Designing a nanobody against a glycoside hydrolase family 97 domain

The surface this nanobody covers is a patchwork of short strands, helix and loops, with exposed aromatic and aliphatic side chains among polar groups. It belongs to a glycoside hydrolase family 97 C-terminal domain-containing protein from Bacteroidota. Every structure and binding outcome here is computed, not measured.

Target sequence: MDISKINPNNHSHVNSTLANQLALYVTMYSPLQMAADLPENYDRFPDAFQFIKDVAIDWERSIYVEAEPGQYITIARKAKESQDWYVGNVNGNDGRNSTLSLKFLDEGKSYLATVYMDGPDADYKLNPQSYKIVSGRVDSKTVLKLHSAVAGGYAISIKALNDVQQAKKVKKLKLK

Starting nanobody: EVQLVESGGGLVQAGGSLRLSCVASGITVKNYFLAWYRQPPGNERDWVATIYGDLLWYADSVKGRFTVSRDNAKNTLYLQMNSLEPEDTATYYCWDLFNQIWGQGTLVTVSS

Predicted starting complex, target first:
């Protein structure tokens, strides 16, 4: 890890929040090829790193949930040969409060969603690694409210809960 | 390091055409959400066009006159500008949403 790479007063700095960077694994147009060598900064954030371990690299379906040319994009993608979905949102020049409907999920099924989002004090220059992780049960009727910083975003893994008794034990996701 | 370098700007008469180029390094243009913006003298930057995969978007002011495209082998984004008008005079910038990186800009001046 090299802390000098995130100093906002140097010529070497990050241009987006950590949550935005996780979302890129979903929003890149073609599937990413994972390098065998993982980035040093992800070793500092093993809970956030879990998203990269989870995310699929090959997609069966892609849905442009929202796209504002030049400002932001949100994509939901279904993994091949899987019931799992992933969502990525990348924002540009403005912070946003946004609403995400999960209506693309199969009706009658429960899922475990893990949301990686900007923390309340995230700022790509001053505090780019401020993030929050929230998990819980969702379904096709779930609507999430999310805050994103300038150059921020969110990433969500949505894994099917096929065991009905196991699904009932998972608390409903609370994001308002 | 991600860099975007624009070129192709210059002086052109109204009704003329120009093609702008944006050469990218550190990214593969095919996979990214890339846009052209322009900044008229004394004004803010205005969105012009976006390419993302096979999707293309244009501002109403340029629809039918401007075309965005890319050459994946040269890792280059293009803006073909036809039927230019004096109000198209601006510095044109290439922008990468995913990395939040701007190019240096290339000046286009359209004379009446």
């Amino acid at each position: 890890m090299d802390i000098s790479k995130i100093n906002p007063n140097n010529h070497s700095h990050v241009n987006s929040t950590l949550a935005n960077q996780l979302a890129l694994y979903v929003t890149m147009y073609s599937p990413l090829q994972m390098a065998a060598d993982l980035p040093e900064n992800y070793d500092r954030f093993p809970d956030a790193f879990q998203f990269i371990k989870d995310v699929a690299i090959d997609w069966e379906r892609s849905i442009y949930v929202e796209a504002e040319p030049g400002q932001y994009i949100t994509i939901a993608r279904k993994a091949k040969e899987s019931q799992d979905w992933y969502v990525g949102n990348v924002n540009g020049n403005d912070g946003r409060n946004s609403t995400l409907s999960l209506k693309f999920l199969d009706e009658g099924k429960s899922y475990l969603a893990t949301v990686y989002m900007d923390g309340p004090d995230a700022d790509y220059k001053l505090n780019p690694q401020s993030y929050k992780i929230v998990s819980g049960r969702v379904d096709s009727k779930t609507v999430l409210k999310l805050h994103s910083a300038v150059a921020g975003g969110y990433a969500i893994s949505i894994k099917a809960l096929n065991d009905v008794q196991q699904a009932k034990k998972v608390k409903k996701l609370k994001l308002k | 390091e991600v860099q975007l370098v624009e070129s192709g700007g210059g002086l052109v008469q109204a009704g003329g055409s120009l093609r702008l180029s944006c050469v990218a390094s550190g990214i593969t243009v095919k996979n990214y959400f890339l846009a052209w913006y322009r900044q008229p003298p004394g004004n803010e930057r205005d969105w012009v066009a976006t390419i993302y995969g096979d999707l293309l978007w244009y501002a109403d002011s340029v629809k039918g006159r401007f075309t965005v495209s890319r050459d994946n082998a040269k890792n280059t984004l293009y803006l073909q500008m036809n039927s230019l008008e004096p109000e198209d005079t601006a510095t044109y910038y290439c922008w990468d949403l995913f990395n939040q990186i701007w190019g240096q800009g290339t000046l286009v001046t359209v004379s009446s």

Numbering runs sequentially along each chain rather than following an antibody scheme. Initially, the binder's CDR1 lies along target residues 28 to 30 and reaches P69 and I73, CDR2 meets target Y64 and its neighbors, and CDR3 stretches from target L24 to A151. Each step makes substitutions in the incumbent, the best design so far, and is judged against it.

What would you predict for target engagement after Y52L? Probably much weaker engagement. Binder Y52, in CDR2, hydrogen-bonds to the backbone of target T27 and lies against Y29, Y64, I73 and I75. With leucine, the nanobody cannot be placed reliably, perhaps because both the ring and its hydroxyl are gone.

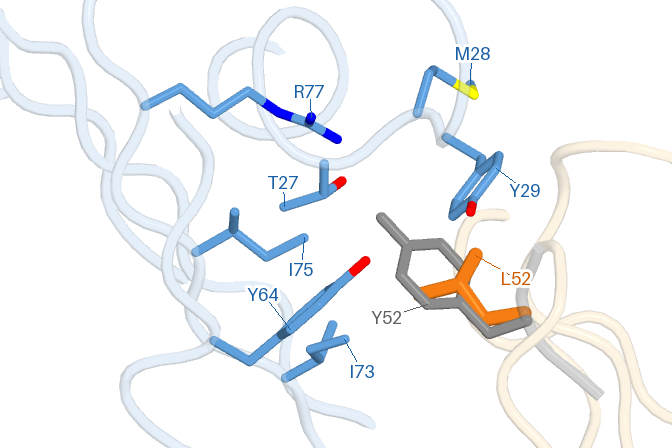
Y52L, overlaid on the earlier pose near target T27, Y64 and I73, with the old side chain gray, the new one orange and target residues blue. The close-ups each come from a single predicted structure, whose polar contacts are dashed; the text counts only contacts that most of the models share.

If you tried G53A+L97N, what would you anticipate for binding? A steep predicted decline. Binder G53, in CDR2, only grazes target Y29, while L97, in CDR3, rests on target Y72 and V90. No dependable complex emerges. A polar amide may suit that greasy spot badly, though the alanine could also be responsible.

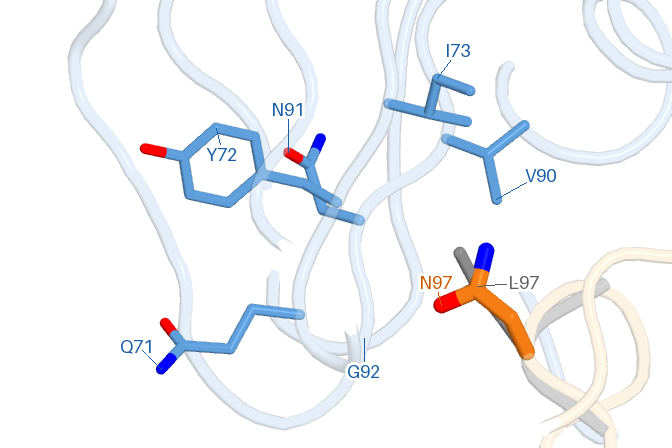
L97N, overlaid on the earlier pose near target Y72 and V90.

Might L55Q+F98V be expected to bind more poorly? Yes, far poorer binding is expected. Binder L55, in CDR2, touches target Y64, and F98, in CDR3, fills a largely nonpolar pocket formed by target L24, T27, M28 and V90. The variant's placement is uncertain, and either substitution could sacrifice hydrophobic contact.

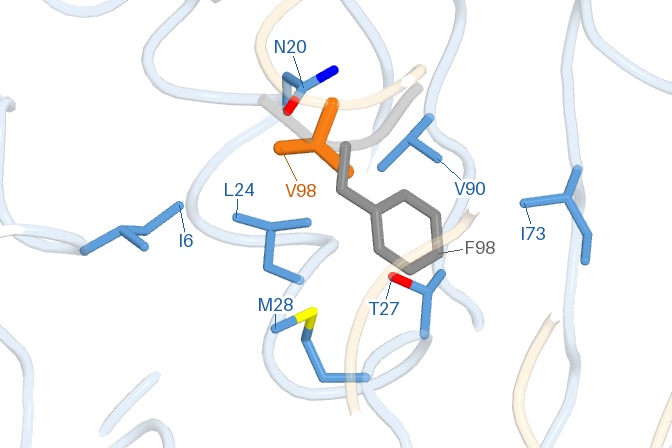
F98V among target L24, T27, M28 and V90.

Would Y52W hurt the binder's grip? Yes, it is predicted to weaken binding severely, leaving no trustworthy arrangement. Tryptophan is aromatic but bulkier, and lacks a hydroxyl to offer the target's T27 backbone, so a ring alone seems insufficient.

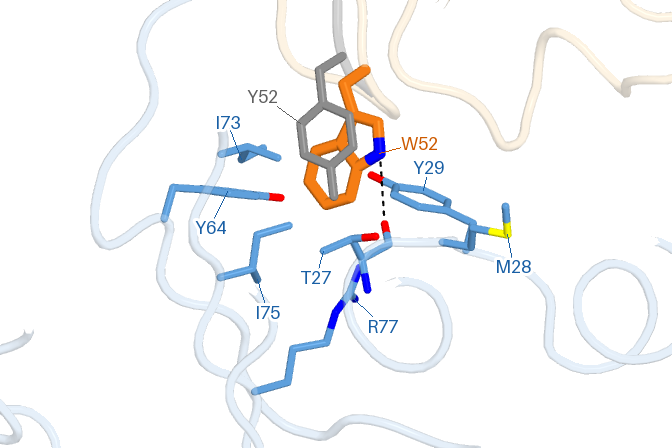
Y52W near target T27, Y29, Y64 and I73.

What should G53I+D54L do to engagement? It probably becomes much weaker. Both CDR2 residues merely brush target Y29, so their contacts do not explain why the modelled complex becomes unreliable. Glycine and aspartate often favor tight turns, and bulky replacements might distort the loop.

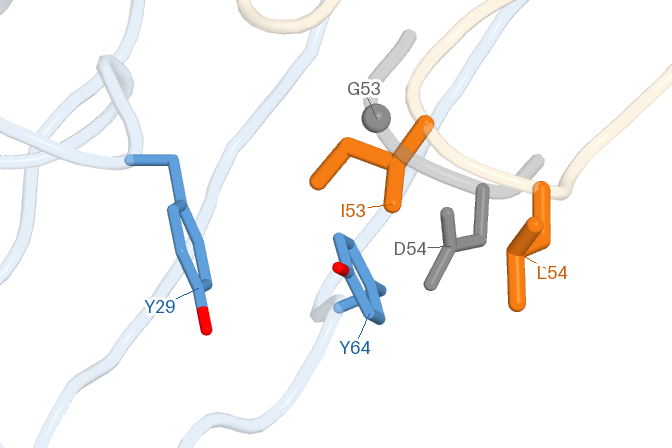
G53I+D54L beside target Y29 and Y64.

What outcome would you anticipate from L97Y+F98M? A large decline in predicted binding. A bigger ring replaces the leucine against target Y72 and V90, and a flexible chain replaces the ring beside target L24 and M28. No convincing complex results, which suggests that shape matters as well as hydrophobicity.

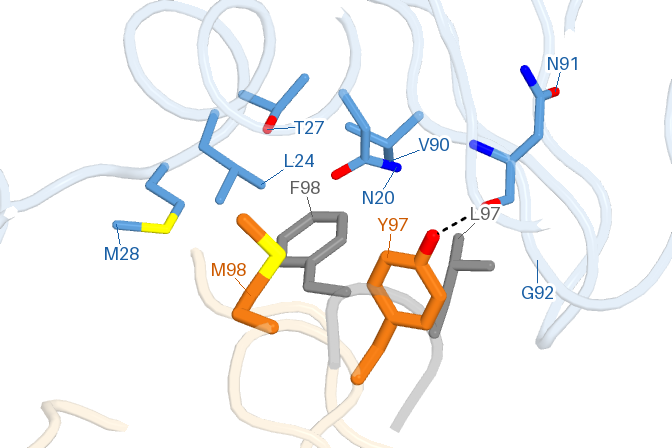
L97Y+F98M near target L24, M28 and V90.

Might F98W bind the target more poorly? Yes, it is expected to bind far worse, and its position on the target is unresolved. This step isolates binder position 98: the pocket lined by target L24, T27, M28 and V90 apparently accommodates phenylalanine but not the larger indole.

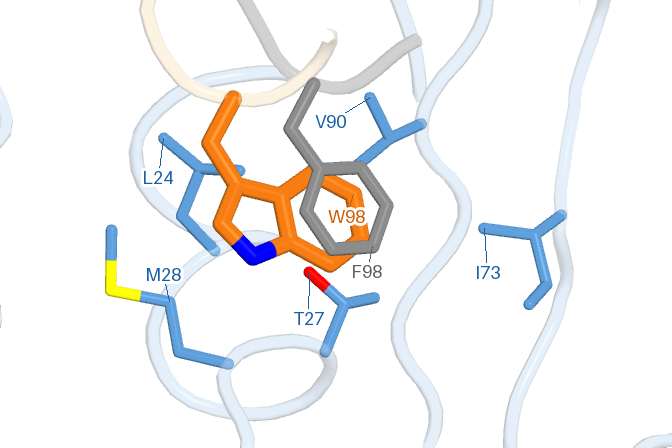
F98W among target L24, T27, M28 and V90.

Would N99A+Q100F loosen the grip? No, it is predicted to improve it. In CDR3, binder N99 makes a backbone hydrogen bond to target N15, and A99 still bonds there while also touching V14. Binder Q100 contacts target N15 and A151 and bonds to the N91 backbone. F100 gives up that bond but spreads across N15, G92, N93, Y124, V150 and A151. The broader coverage plausibly helps, although neither substitution is tested alone. Both are carried forward.

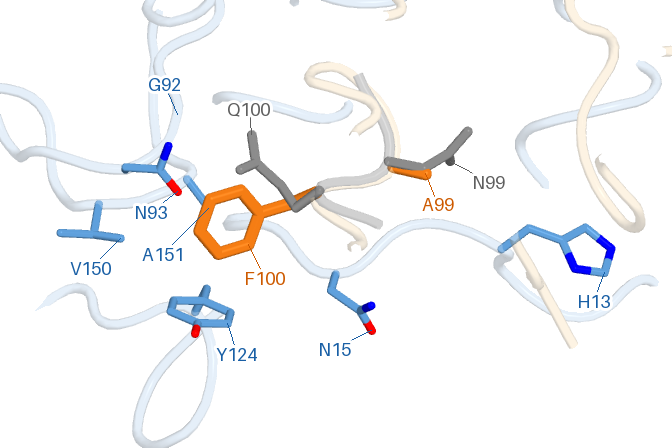
N99A+Q100F near target N15, Y124, V150 and A151.

What consequence would you predict for L55W+F98L? Probably far weaker engagement. The binder residue on target Y64 grows, while the one in the L24 pocket, which now also touches target I73, loses its ring. The complex is no longer well defined; crowding at one site or underfilling at the other could explain it.

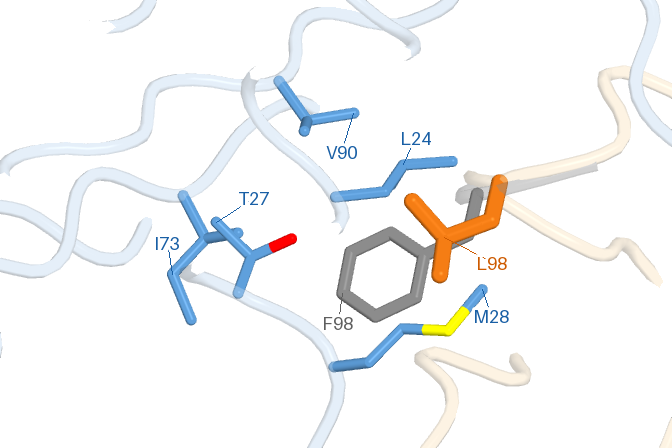
F98L, overlaid on the earlier pose near target L24, M28 and I73.

If you tried D54S, what would you expect? A sharp fall in predicted binding. In this incumbent, binder D54 hydrogen-bonds to target Y29, which the shorter serine scarcely reaches. Binder A99 also loses its backbone bond to target N15, while small contacts shift elsewhere. These changes hardly account for so large a drop, and the aspartate may also support the shape of CDR2.

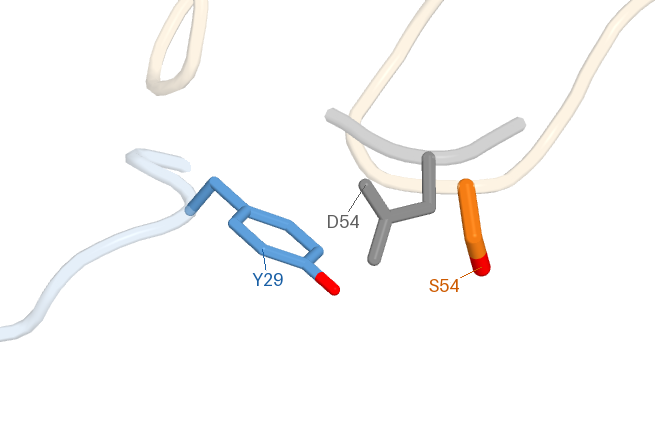
D54S beside target Y29.

Might N31S be expected to bind less well? No, predicted binding is similar. Binder N31, in CDR1, hydrogen-bonds to the backbones of target Y29 and S30 and touches Q33. Serine only skims M28, Y29 and S30, so those bonds seem dispensable here. The incumbent keeps its asparagine.

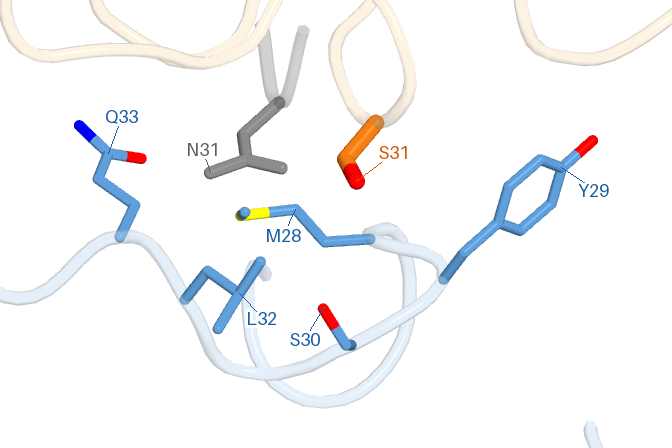
N31S near target M28, Y29 and S30.

Would N31Q hurt the grip? No, it should improve it, by prediction. Glutamine retains both bonds to the target backbone and adds one to the S30 side chain, though the Q33 contact and binder A99's bond to target N15 lapse. The longer amide may fit this polar edge better, but serine's result cautions against simply counting bonds. Q31 joins the incumbent.

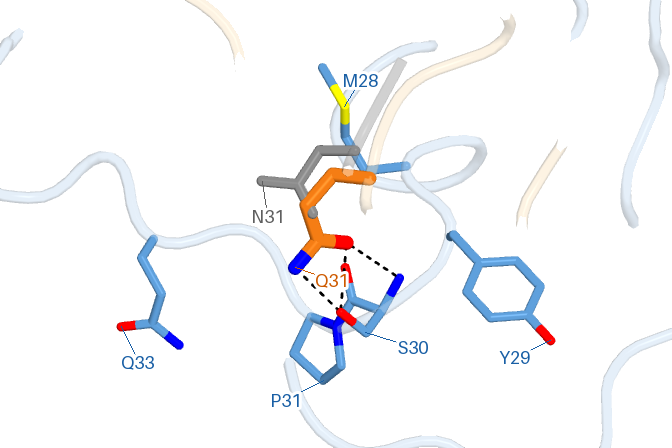
N31Q near target Y29, S30 and Q33.

What would you predict for engagement with F100W? Probably a great deal weaker. Binder F100 covers target G92, N93, Y124, V150 and A151. Tryptophan keeps all of these, touches N15 and hydrogen-bonds to the G92 backbone. The contacts do not explain the loss, a reminder that more of them need not mean a better design.

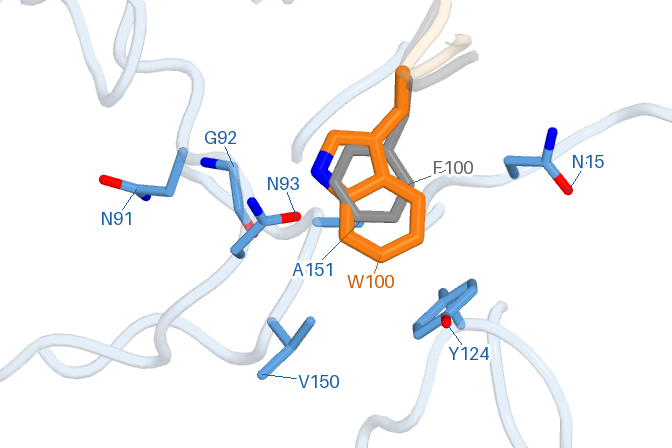
F100W near target G92, Y124 and V150.

If you tried F100E instead, what would you anticipate? A major predicted decline, with no credible docking. Glutamate brings a charge to a site where the ring meets target Y124, V150 and A151, and shedding water there is probably costly.

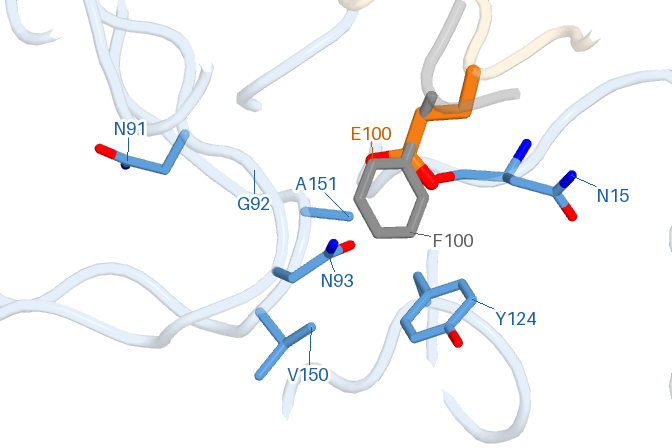
F100E near target Y124, V150 and A151.

Might Y52W, made in the present incumbent, bind more poorly? Yes, much poorer binding is again expected. This time the complex can be modelled: tryptophan contacts target Y64, I73 and I75 but loses the T27 bond and the Y29 contact. Binder Q31 also loses its backbone bond to target Y29, hinting that the disturbance spreads to CDR1.

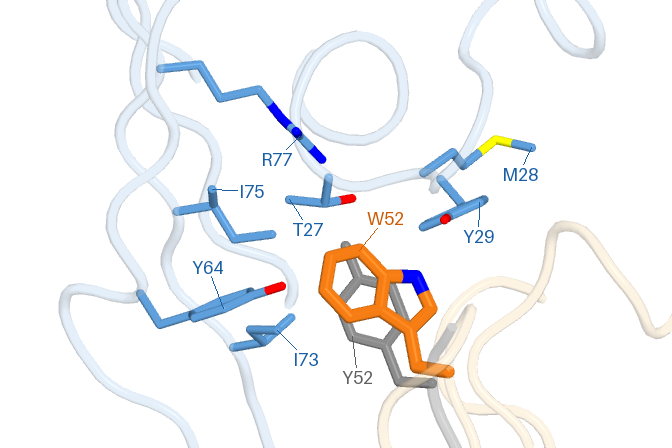
Y52W near target T27, Y64, I73 and I75.

Would Y52F+G53S weaken the grip? Yes, weaker binding is predicted, though less drastically than with the other replacements at 52. Phenylalanine stays on target Y64, I73 and I75 but loses T27 and Y29, while S53 grazes target Y64. Binder Q31 loses its bonds to the Y29 and S30 backbones. The missing hydroxyl is a likely cause, but the serine may contribute.

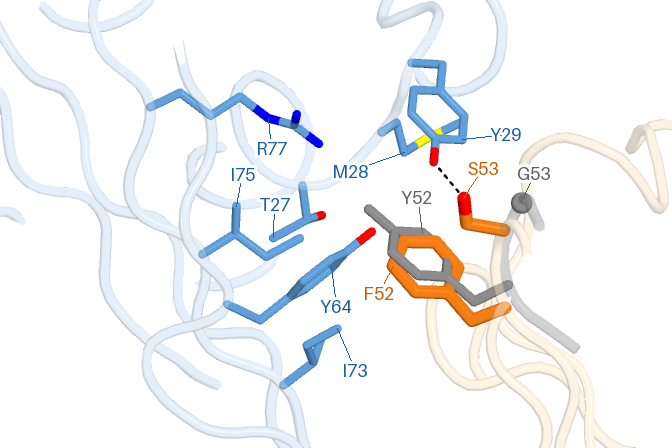
Y52F+G53S near target T27, Y29 and Y64.

What do you predict Y32H+F33L does to engagement? Probably strengthens it. In CDR1, histidine keeps binder Y32's contact with target M28 and adds a hydrogen bond to D37. Leucine keeps F33's contact with target I73 but leaves P69. Binder W95 gains a bond to the target's G70 backbone, while D54 loses its bond to target Y29. The smaller side chains may let the binder settle better, though the credit cannot be divided. Both are kept.

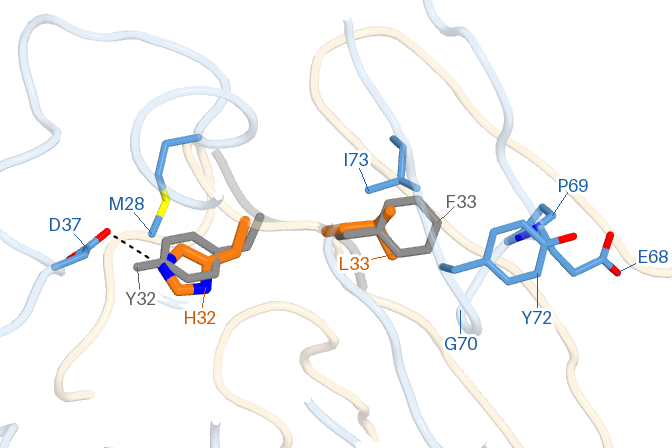
Y32H+F33L near target M28, D37, P69 and I73.

The best design overall combines N31Q, Y32H, F33L, N99A and Q100F. It is predicted to bind far better than the starting nanobody, with a confidently modelled interface.

Final sequence: EVQLVESGGGLVQAGGSLRLSCVASGITVKQHLLAWYRQPPGNERDWVATIYGDLLWYADSVKGRFTVSRDNAKNTLYLQMNSLEPEDTATYYCWDLFAFIWGQGTLVTVSS

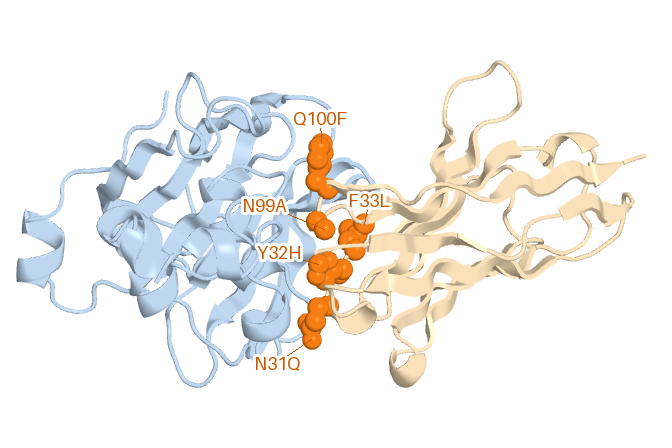
The final complex, with the target pale blue, the binder pale orange and side chains that differ from the start as orange spheres.

For this target, the predictions favor three aromatic anchors on the binder. Tyrosine at 52 covers target Y64, I73 and I75 and, in the final model, hydrogen-bonds to the T27 backbone and R77. Phenylalanine at 98 fills the pocket by target L24 and M28, and phenylalanine at 100, alongside alanine at 99, covers target Y124, V150 and A151. In CDR1, they favor glutamine at 31 by target S30, and histidine at 32 by target D37 paired with leucine at 33 on target I73. Binder L55, L97 and G53 are best retained, though they are only ever changed in combination. The predictions argue against tryptophan at any of the three anchors, leucine at 52, glutamate at 100 and serine in place of D54.